Mutating a minibinder against a cyanobacterial ferredoxin-like protein

Target, a ferredoxin-like protein from Cyanobacteriota: MSNITQPSNFPIIDQPSSSRCVRVCQNRTCKKQGAAKVFAAFTALPIPDVTVTASSCLGQCGNGPMVLVLPDMVWYSGVKPHEVSLLIENHLLGGQRVKQMLYYRFHPQK

Starting binder: SFNARAYSAEEQIALAEVLAQNMDELEAIAKEGGVNSEAFRRFVRKVAKKVGVSEEKARPFVKKFFRNAFGDQ

Folding the sequences together gives this model.
Amino acid sequence: MSNITQPSNFPIIDQPSSSRCVRVCQNRTCKKQGAAKVFAAFTALPIPDVTVTASSCLGQCGNGPMVLVLPDMVWYSGVKPHEVSLLIENHLLGGQRVKQMLYYRFHPQK
Amino acid sequence: SFNARAYSAEEQIALAEVLAQNMDELEAIAKEGGVNSEAFRRFVRKVAKKVGVSEEKARPFVKKFFRNAFGDQ
């Protein structure tokens, strides 16, 4: 049985864990508003260069499901499961924020 | 200026979520002196300590969030 020896000097750069992160609030209030299905929709297929993770309470009760995109610092509110594909296609893959879904408290200017 | 590549994913998550959780305090700062106020400096120090980063590292992130939410103050 051959041994797995040392990594060589070959310059394989570990794939960064992701340059972008999508945080989906899974706090109790957001779950009552459908956040579990929103999370499932985001994670149904891998999104290039994006890690999707659950967040705890973001202090924005009643406005969920809340979704945060980093490093962009973009907050979406009231996200429905069927709208997740719009966020993936336009924002995450296309680079265009979905203005009608922006959380106005954090994005009062367009 | 702001450079997202200066922050790990974990740092960005922690910073962004602390800011969202403390939006009422940021709104109060925006109504008074904005980013040049002592209240803003104290807020940055609090955020930095809570996240475990230096004030120098936290400040550009907090400023970026603040300007996104309130405009240039």
């Amino acid at each position: 049985m051959s041994n797995i020896t040392q990594p060589s000097n070959f310059p394989i750069i570990d794939q960064p864990s992701s340059s972008r992160c999508v945080r989906v609030c899974q706090n109790r209030t957001c779950k009552k508003q459908g956040a579990a299905k929103v999370f499932a929709a985001f994670t149904a297929l891998p999104i290039p260069d994006v890690t999707v993770t659950a967040s705890s309470c973001l202090g924005q009760c009643g406005n969920g499901p809340m979704v945060l995109v980093l490093p962009d610092m973009v907050w979406y509110s009231g996200v429905k499961p069927h709208e997740v594909s719009l966020l993936i296609e336009n924002h995450l893959l296309g680079g265009q924020r979905v203005k009608q879904m922006l959380y106005y408290r954090f994005h009062p200017q367009k | 200026s702001f450079n997202a590549r200066a922050y790990s994913a974990e740092e960005q998550i922690a910073l962004a979520e602390v800011l969202a959780q403390n939006m009422d305090e940021l709104e109060a700062i925006a109504k008074e002196g904005g980013v040049n106020s002592e209240a803003f400096r104290r807020f940055v120090r609090k955020v930095a300590k809570k996240v475990g980063v230096s004030e120098e590292k936290a400040r550009p992130f907090v400023k970026k969030f603040f300007r996104n939410a309130f405009g240039d103050q």

All structures and binding outcomes here are computed rather than measured, and come from evaluating modelled interfaces.

1. The starting binder is the first parent, and its Phe61, on helix 3, rests against target Met73. What does F61M do? Prediction: A large loss. Methionine still reaches Met73, but binder Phe2, Gln12 and Ala20 lose contacts with target Met73, Pro71 and Gln60, respectively. In this parent, the ring may help position the surrounding interface.

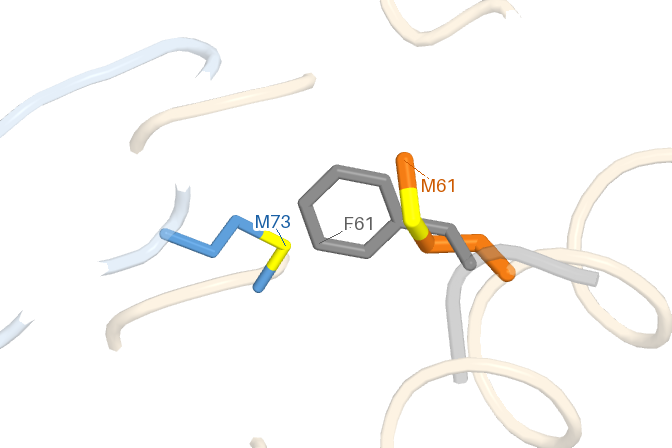
F61M beside target Met73, with the old side chain gray, the new one orange and the target's residues blue. Dashes in these pictures mark polar contacts in a single prediction; the text goes by what most predictions agree on, which may be fewer bonds.

2. Binder Glu17, on helix 1, forms a salt bridge with target Arg23 and touches Leu58. How does E17K fare? Prediction: The loss is large, and the candidate cannot be placed reliably on the target. Lysine probably turns the attraction to Arg23 into repulsion.

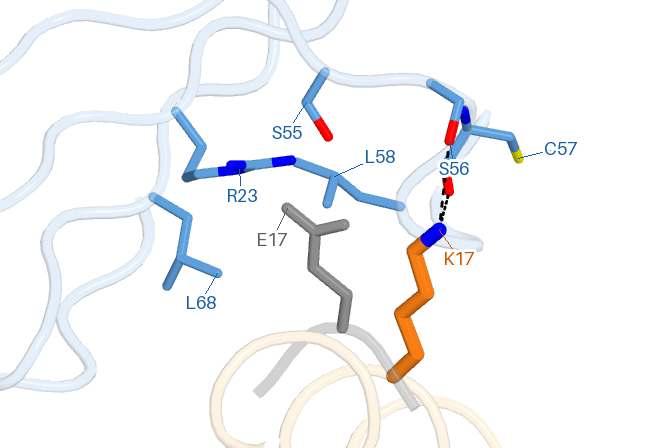
E17K with target Arg23, Cys57 and Leu58.

3. Binder Ala4, in a loop, and Gln12, on helix 1, touch target Pro71. Binder Gln21 hydrogen-bonds to the target's Cys57 backbone and meets Leu58, while Phe65, on helix 3, lies against target Trp75 and Phe106. What follows from A4Y/Q12Y/Q21W/F65L? Prediction: A large loss, with no dependable bound structure. The added rings may crowd the interface, but no single mutation can be blamed.

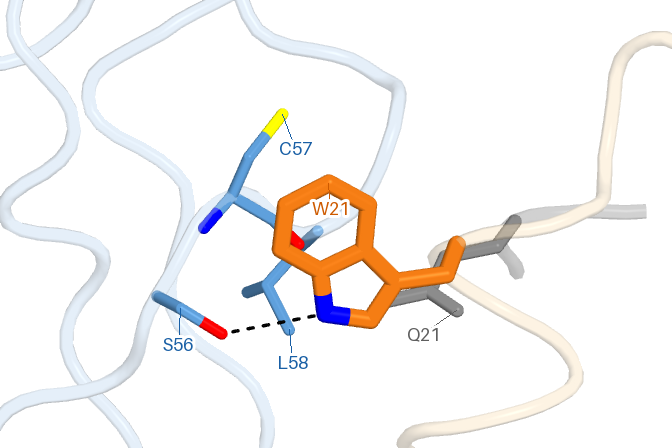
Q21W near target Ser56, Cys57 and Leu58.

4. Binder Ala4 touches target Pro71, and Ala16, on helix 1, grazes target Leu68, Leu70 and Trp75. On binder helix 3, Phe66 has no consistent partner and Ala69 brushes target Phe106 and Pro108. What about A4Y/A16M/F66Y/A69F? Prediction: This candidate shows a large loss, and its placement is uncertain. Every side chain grows, so one or more may exceed the available room.

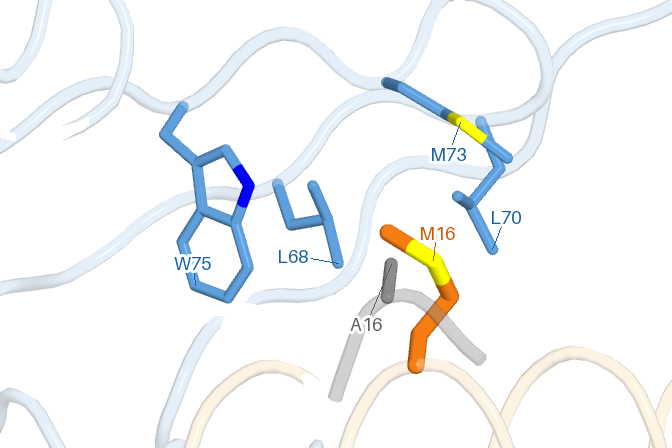
A16M among target Leu68, Leu70, Met73 and Trp75.

5. Binder Ala4 meets target Pro71, Glu17 pairs with target Arg23, Gln21 bonds to target Cys57, and Met23, further along helix 1, leans on target Arg105 and Phe106. How does A4I/E17Y/Q21I/M23Q compare? Prediction: A large loss, without a trustworthy binding geometry. Removing both the charge at 17 and the hydrogen-bonding amide at 21 is a plausible cause, though neither is isolated.

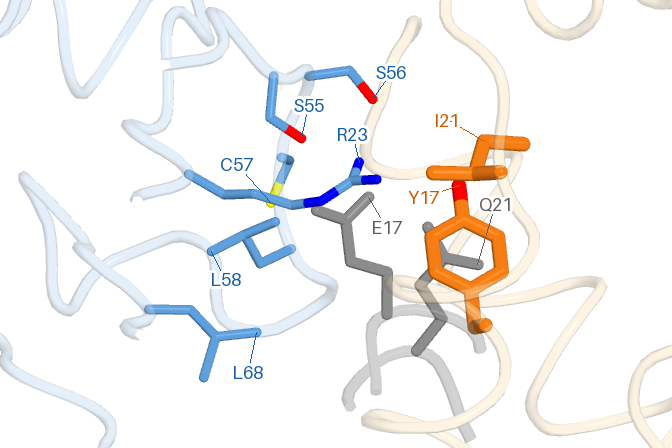
E17Y/Q21I with target Arg23, Cys57 and Leu58.

6. Binder Asn68, on helix 3, only skims target Met73, Phe106 and Pro108. What does N68Q do? Prediction: A gain, making this candidate the parent. Gln68 hydrogen-bonds to the target's Met73 backbone and rests on His107, while Met73 exchanges contact with binder Phe2 for contact with Phe65. The extra methylene probably brings the amide within bonding reach.

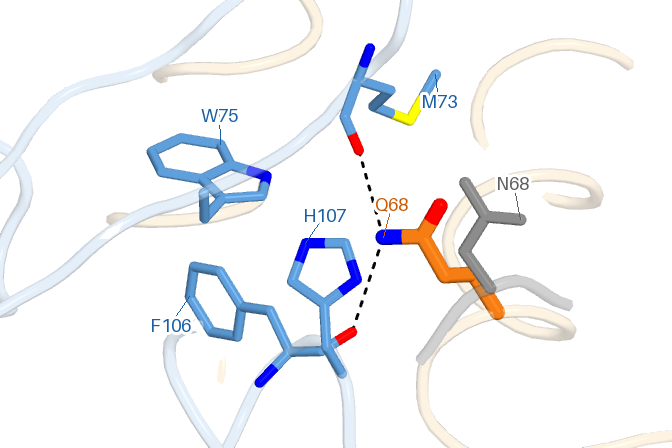
N68Q with target Met73, Trp75, Phe106 and His107.

7. Binder Ala16 lightly touches the patch around target Trp75, Met23 meets target Arg105 and Phe106, Glu27 forms a salt bridge with that arginine, and Phe61 contacts target Met73. What comes of A16G/M23K/E27L/F61N? Prediction: The result is a large loss, with no reliable placement. Adding positive charge and removing negative charge near Arg105 may contribute, as may glycine loosening helix 1.

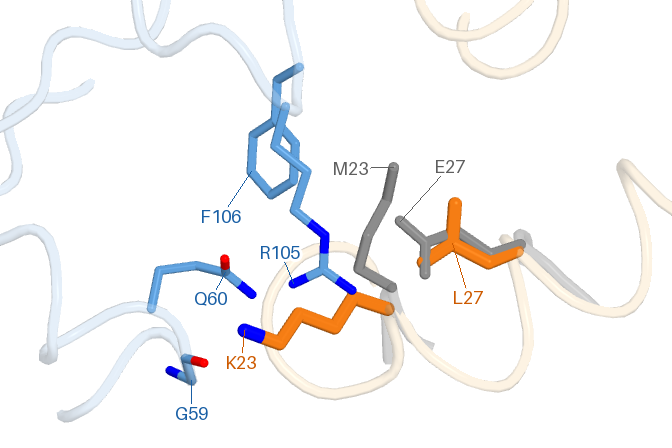
M23K/E27L overlaid on the parent's pose, near target Arg105 and Phe106.

8. Binder Glu17 pairs with target Arg23. Binder Lys64, Phe65 and Gln68 all contact target Met73, and between them reach Trp75, Phe106 and His107. How does E17Q/K64L/F65M/Q68I fare? Prediction: A large loss, leaving the bound arrangement unresolved. Glutamine cannot form the salt bridge, nor isoleucine a side-chain hydrogen bond, and either could matter.

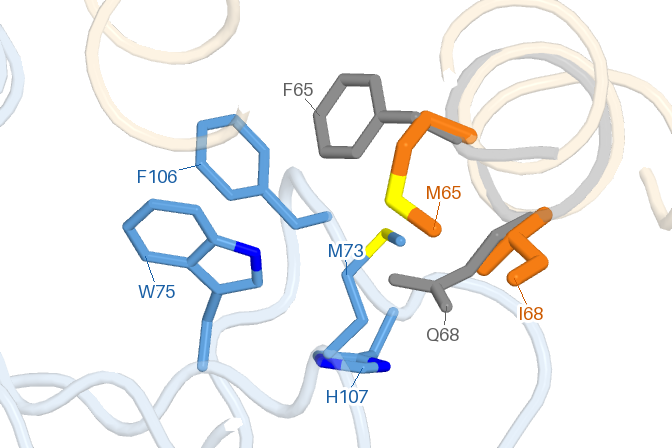
F65M/Q68I overlaid on the parent's pose, with target Met73, Trp75, Phe106 and His107.

9. Binder Glu27, on helix 1, pairs with target Arg105. What is the effect of E27K? Prediction: A large loss. Lys27 finds no lasting partner, and binder Met23 and Asp24 also lose Arg105. The reversed charge probably pushes the arginine away from the whole cluster.

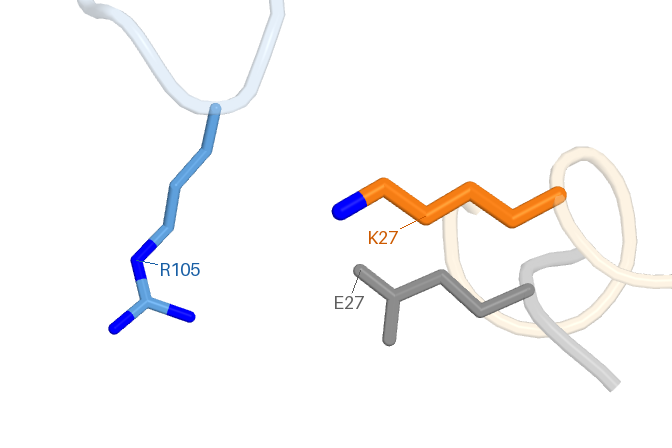
E27K and target Arg105.

10. Binder Asp24 also forms a salt bridge with target Arg105. What happens with D24N? Prediction: Essentially no change, and the parent stays. Asn24 hydrogen-bonds to the arginine, suggesting that a neutral polar partner suffices while binder Glu27 supplies the charge.

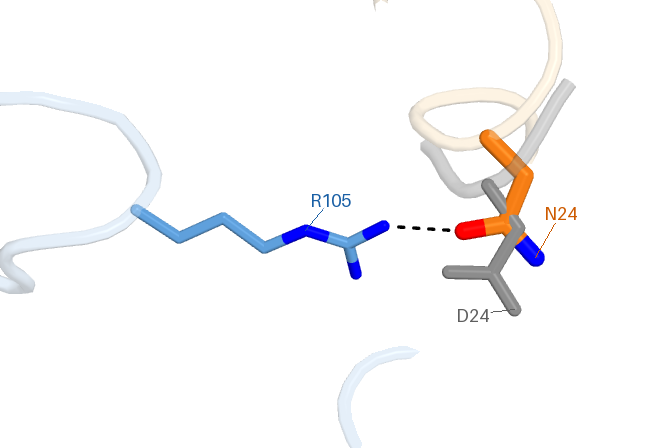
D24N and target Arg105.

11. Binder Phe65 sits against target Met73, Trp75 and Phe106. What does F65M do alone? Prediction: The candidate is about level with the parent and is not kept. Met65 retains those partners, and binder Ala16 settles against Trp75. A flexible hydrophobic chain apparently substitutes for the ring.

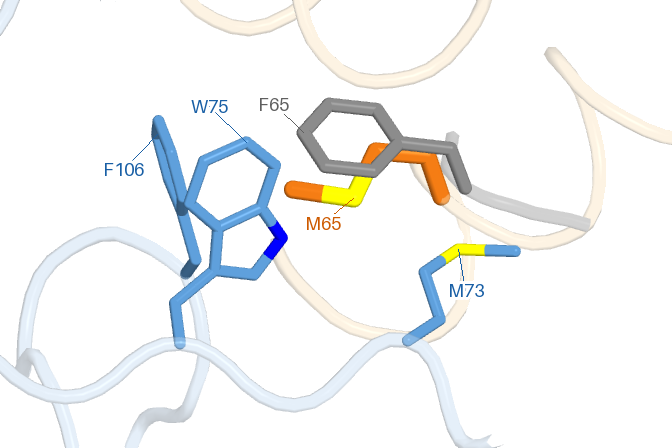
F65M with target Met73, Trp75 and Phe106.

12. Binder Met23 lies against target Arg105 and Phe106. How does M23F compare? Prediction: It brings a gain and becomes the parent. The partners are unchanged, so contacts alone do not explain the result. A flat, rigid ring may fit better against the arginine and the target's own ring.

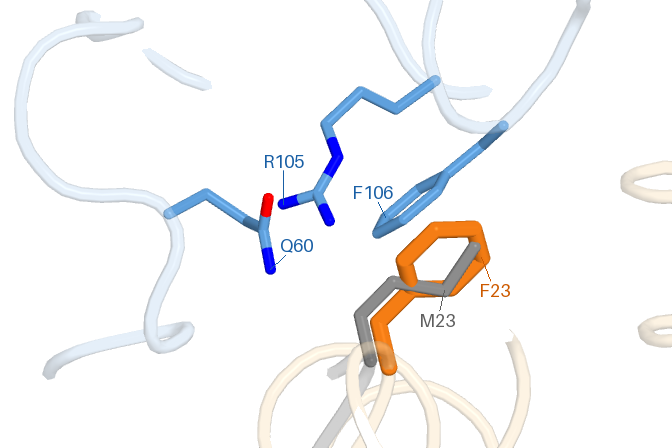
M23F with target Gln60, Arg105 and Phe106.

13. Binder Ala9, on helix 1, has no stable target contact. Binder Phe61, Lys64 and Phe65 touch target Met73, the last also reaching Trp75 and Phe106. What follows from A9M/F61M/K64Y/F65M? Prediction: A gain, and all four mutations enter the parent. Met9 reaches target Arg20, Cys21 and Leu70, while the mutated helix 3 positions keep their partners. Binder Ala4 and Ala16 pick up target Pro71 and Trp75, respectively, although Gln68 loses a hydrogen bond to the target's Phe106 backbone. The new packing at 9 may help, but the credit belongs to the set. F61M alone gave a large predicted loss, so its cost seems to be offset or altered here.

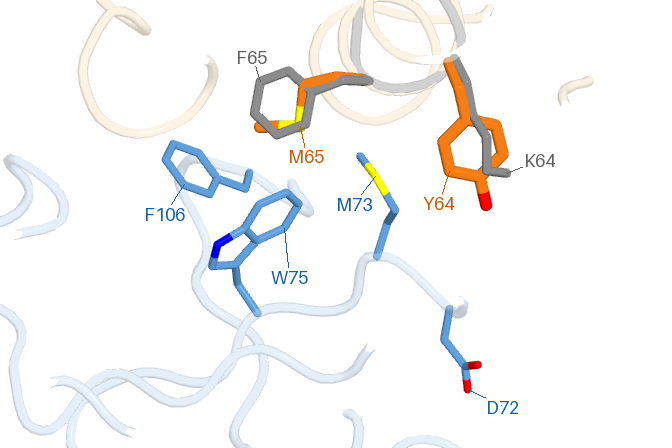
K64Y/F65M with target Asp72, Met73, Trp75 and Phe106.

14. Binder Phe2, in a loop, touches target Met73, Ala16 meets target Trp75, and Phe23 rests on target Arg105 and Phe106. Binder Gln68 engages the target's Met73 backbone and His107. What does F2A/A16E/F23L/Q68R do? Prediction: A large loss, and the binder shifts. Leu23 and Arg68 keep their predecessors' partners, with Arg68 adding Phe106, but Ala2 disengages. Glu16 presses against target Leu68, Met73 and Trp75, hydrogen-bonding to the last. Binder Met65 loses Trp75 and Phe106, and Ala4 loses target Pro71. A charge in this hydrophobic patch may drive the shift, though the other mutations could contribute.

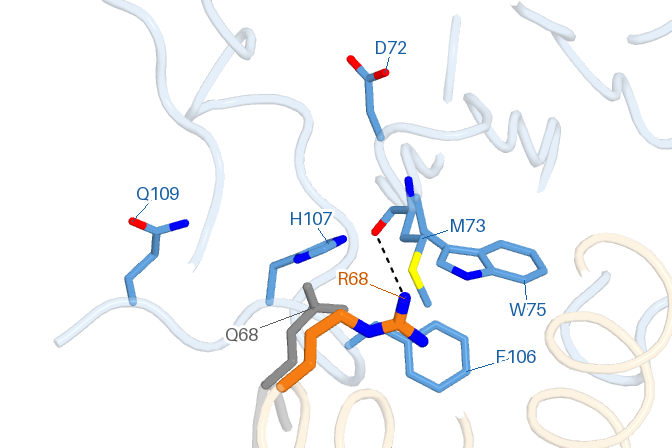
Q68R with target Met73, Phe106 and His107.

15. Binder Ala20, on helix 1, touches target Phe106 and hydrogen-bonds through its backbone to target Gln60. How does A20I fare? Prediction: A loss. Ile20 keeps these contacts and adds packing with target Leu58, Gln60, Trp75 and Tyr103, while binder Ala16 and Ala69 gain target Leu68 and Phe106, respectively. However, binder Ala16 and Met65 lose Trp75, and Gln68 loses its bond to target Met73. The branched side chain seems to make its contacts at its neighbours' expense.

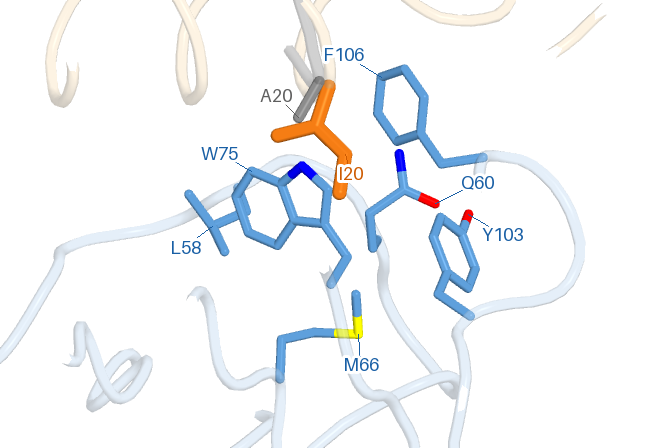
A20I among target Leu58, Gln60, Trp75, Tyr103 and Phe106.

16. Binder Phe23 contacts target Arg105 and Phe106. What is the effect of F23W? Prediction: The loss is large. Trp23 keeps both partners, binder Ala16 gains target Met73, and binder Gln68 loses target His107. These modest changes hardly explain the outcome, though the indole may be too bulky to sit as phenylalanine does.

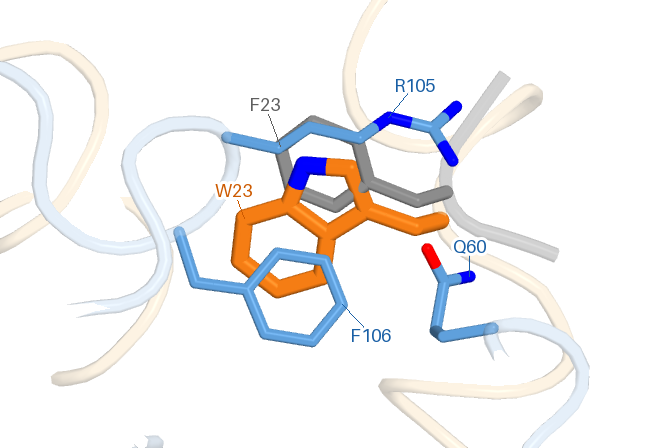
F23W with target Gln60, Arg105 and Phe106.

The best design is candidate 13, which carries A9M/M23F/F61M/K64Y/F65M/N68Q and shows a large predicted gain over the start, with a confidently modelled interface.

Final binder: SFNARAYSMEEQIALAEVLAQNFDELEAIAKEGGVNSEAFRRFVRKVAKKVGVSEEKARPMVKYMFRQAFGDQ

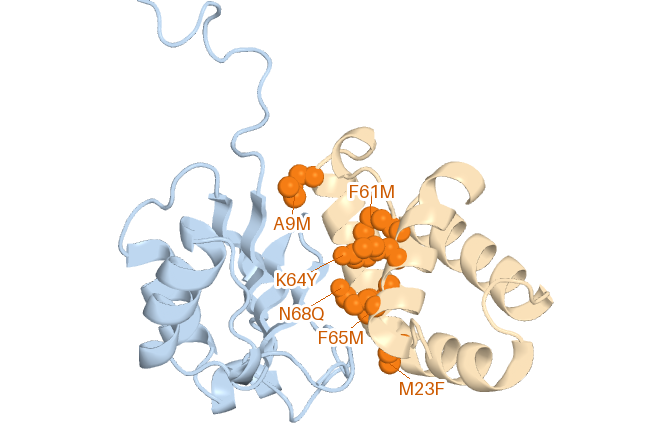
The final complex, with the target pale blue, the binder pale orange and side chains that differ from the start as orange spheres.

On binder helix 1, the predictions favor glutamates at 17 and 27, facing target Arg23 and Arg105, while position 24 accepts aspartate or asparagine. Position 23 does better with phenylalanine than with methionine or tryptophan against target Arg105 and Phe106. Alanine is preferred at 20 and probably at 16. Binder Gln21, bonded to the target's Cys57 backbone, and Met9, reaching target Leu70, also appear useful, although these positions change only in combinations.

On helix 3, the predictions favor hydrophobic or aromatic side chains at 61, 64 and 65, covering target Met73, Trp75 and Phe106, and glutamine at 68 to reach the Met73 backbone. Either phenylalanine or methionine serves at 65, but methionine at 61 is supported only alongside its companion mutations. The predictions argue against lysine at 17 or 27, extra bulk at the closely fitted alanines, and assuming that more contacts mean a better design.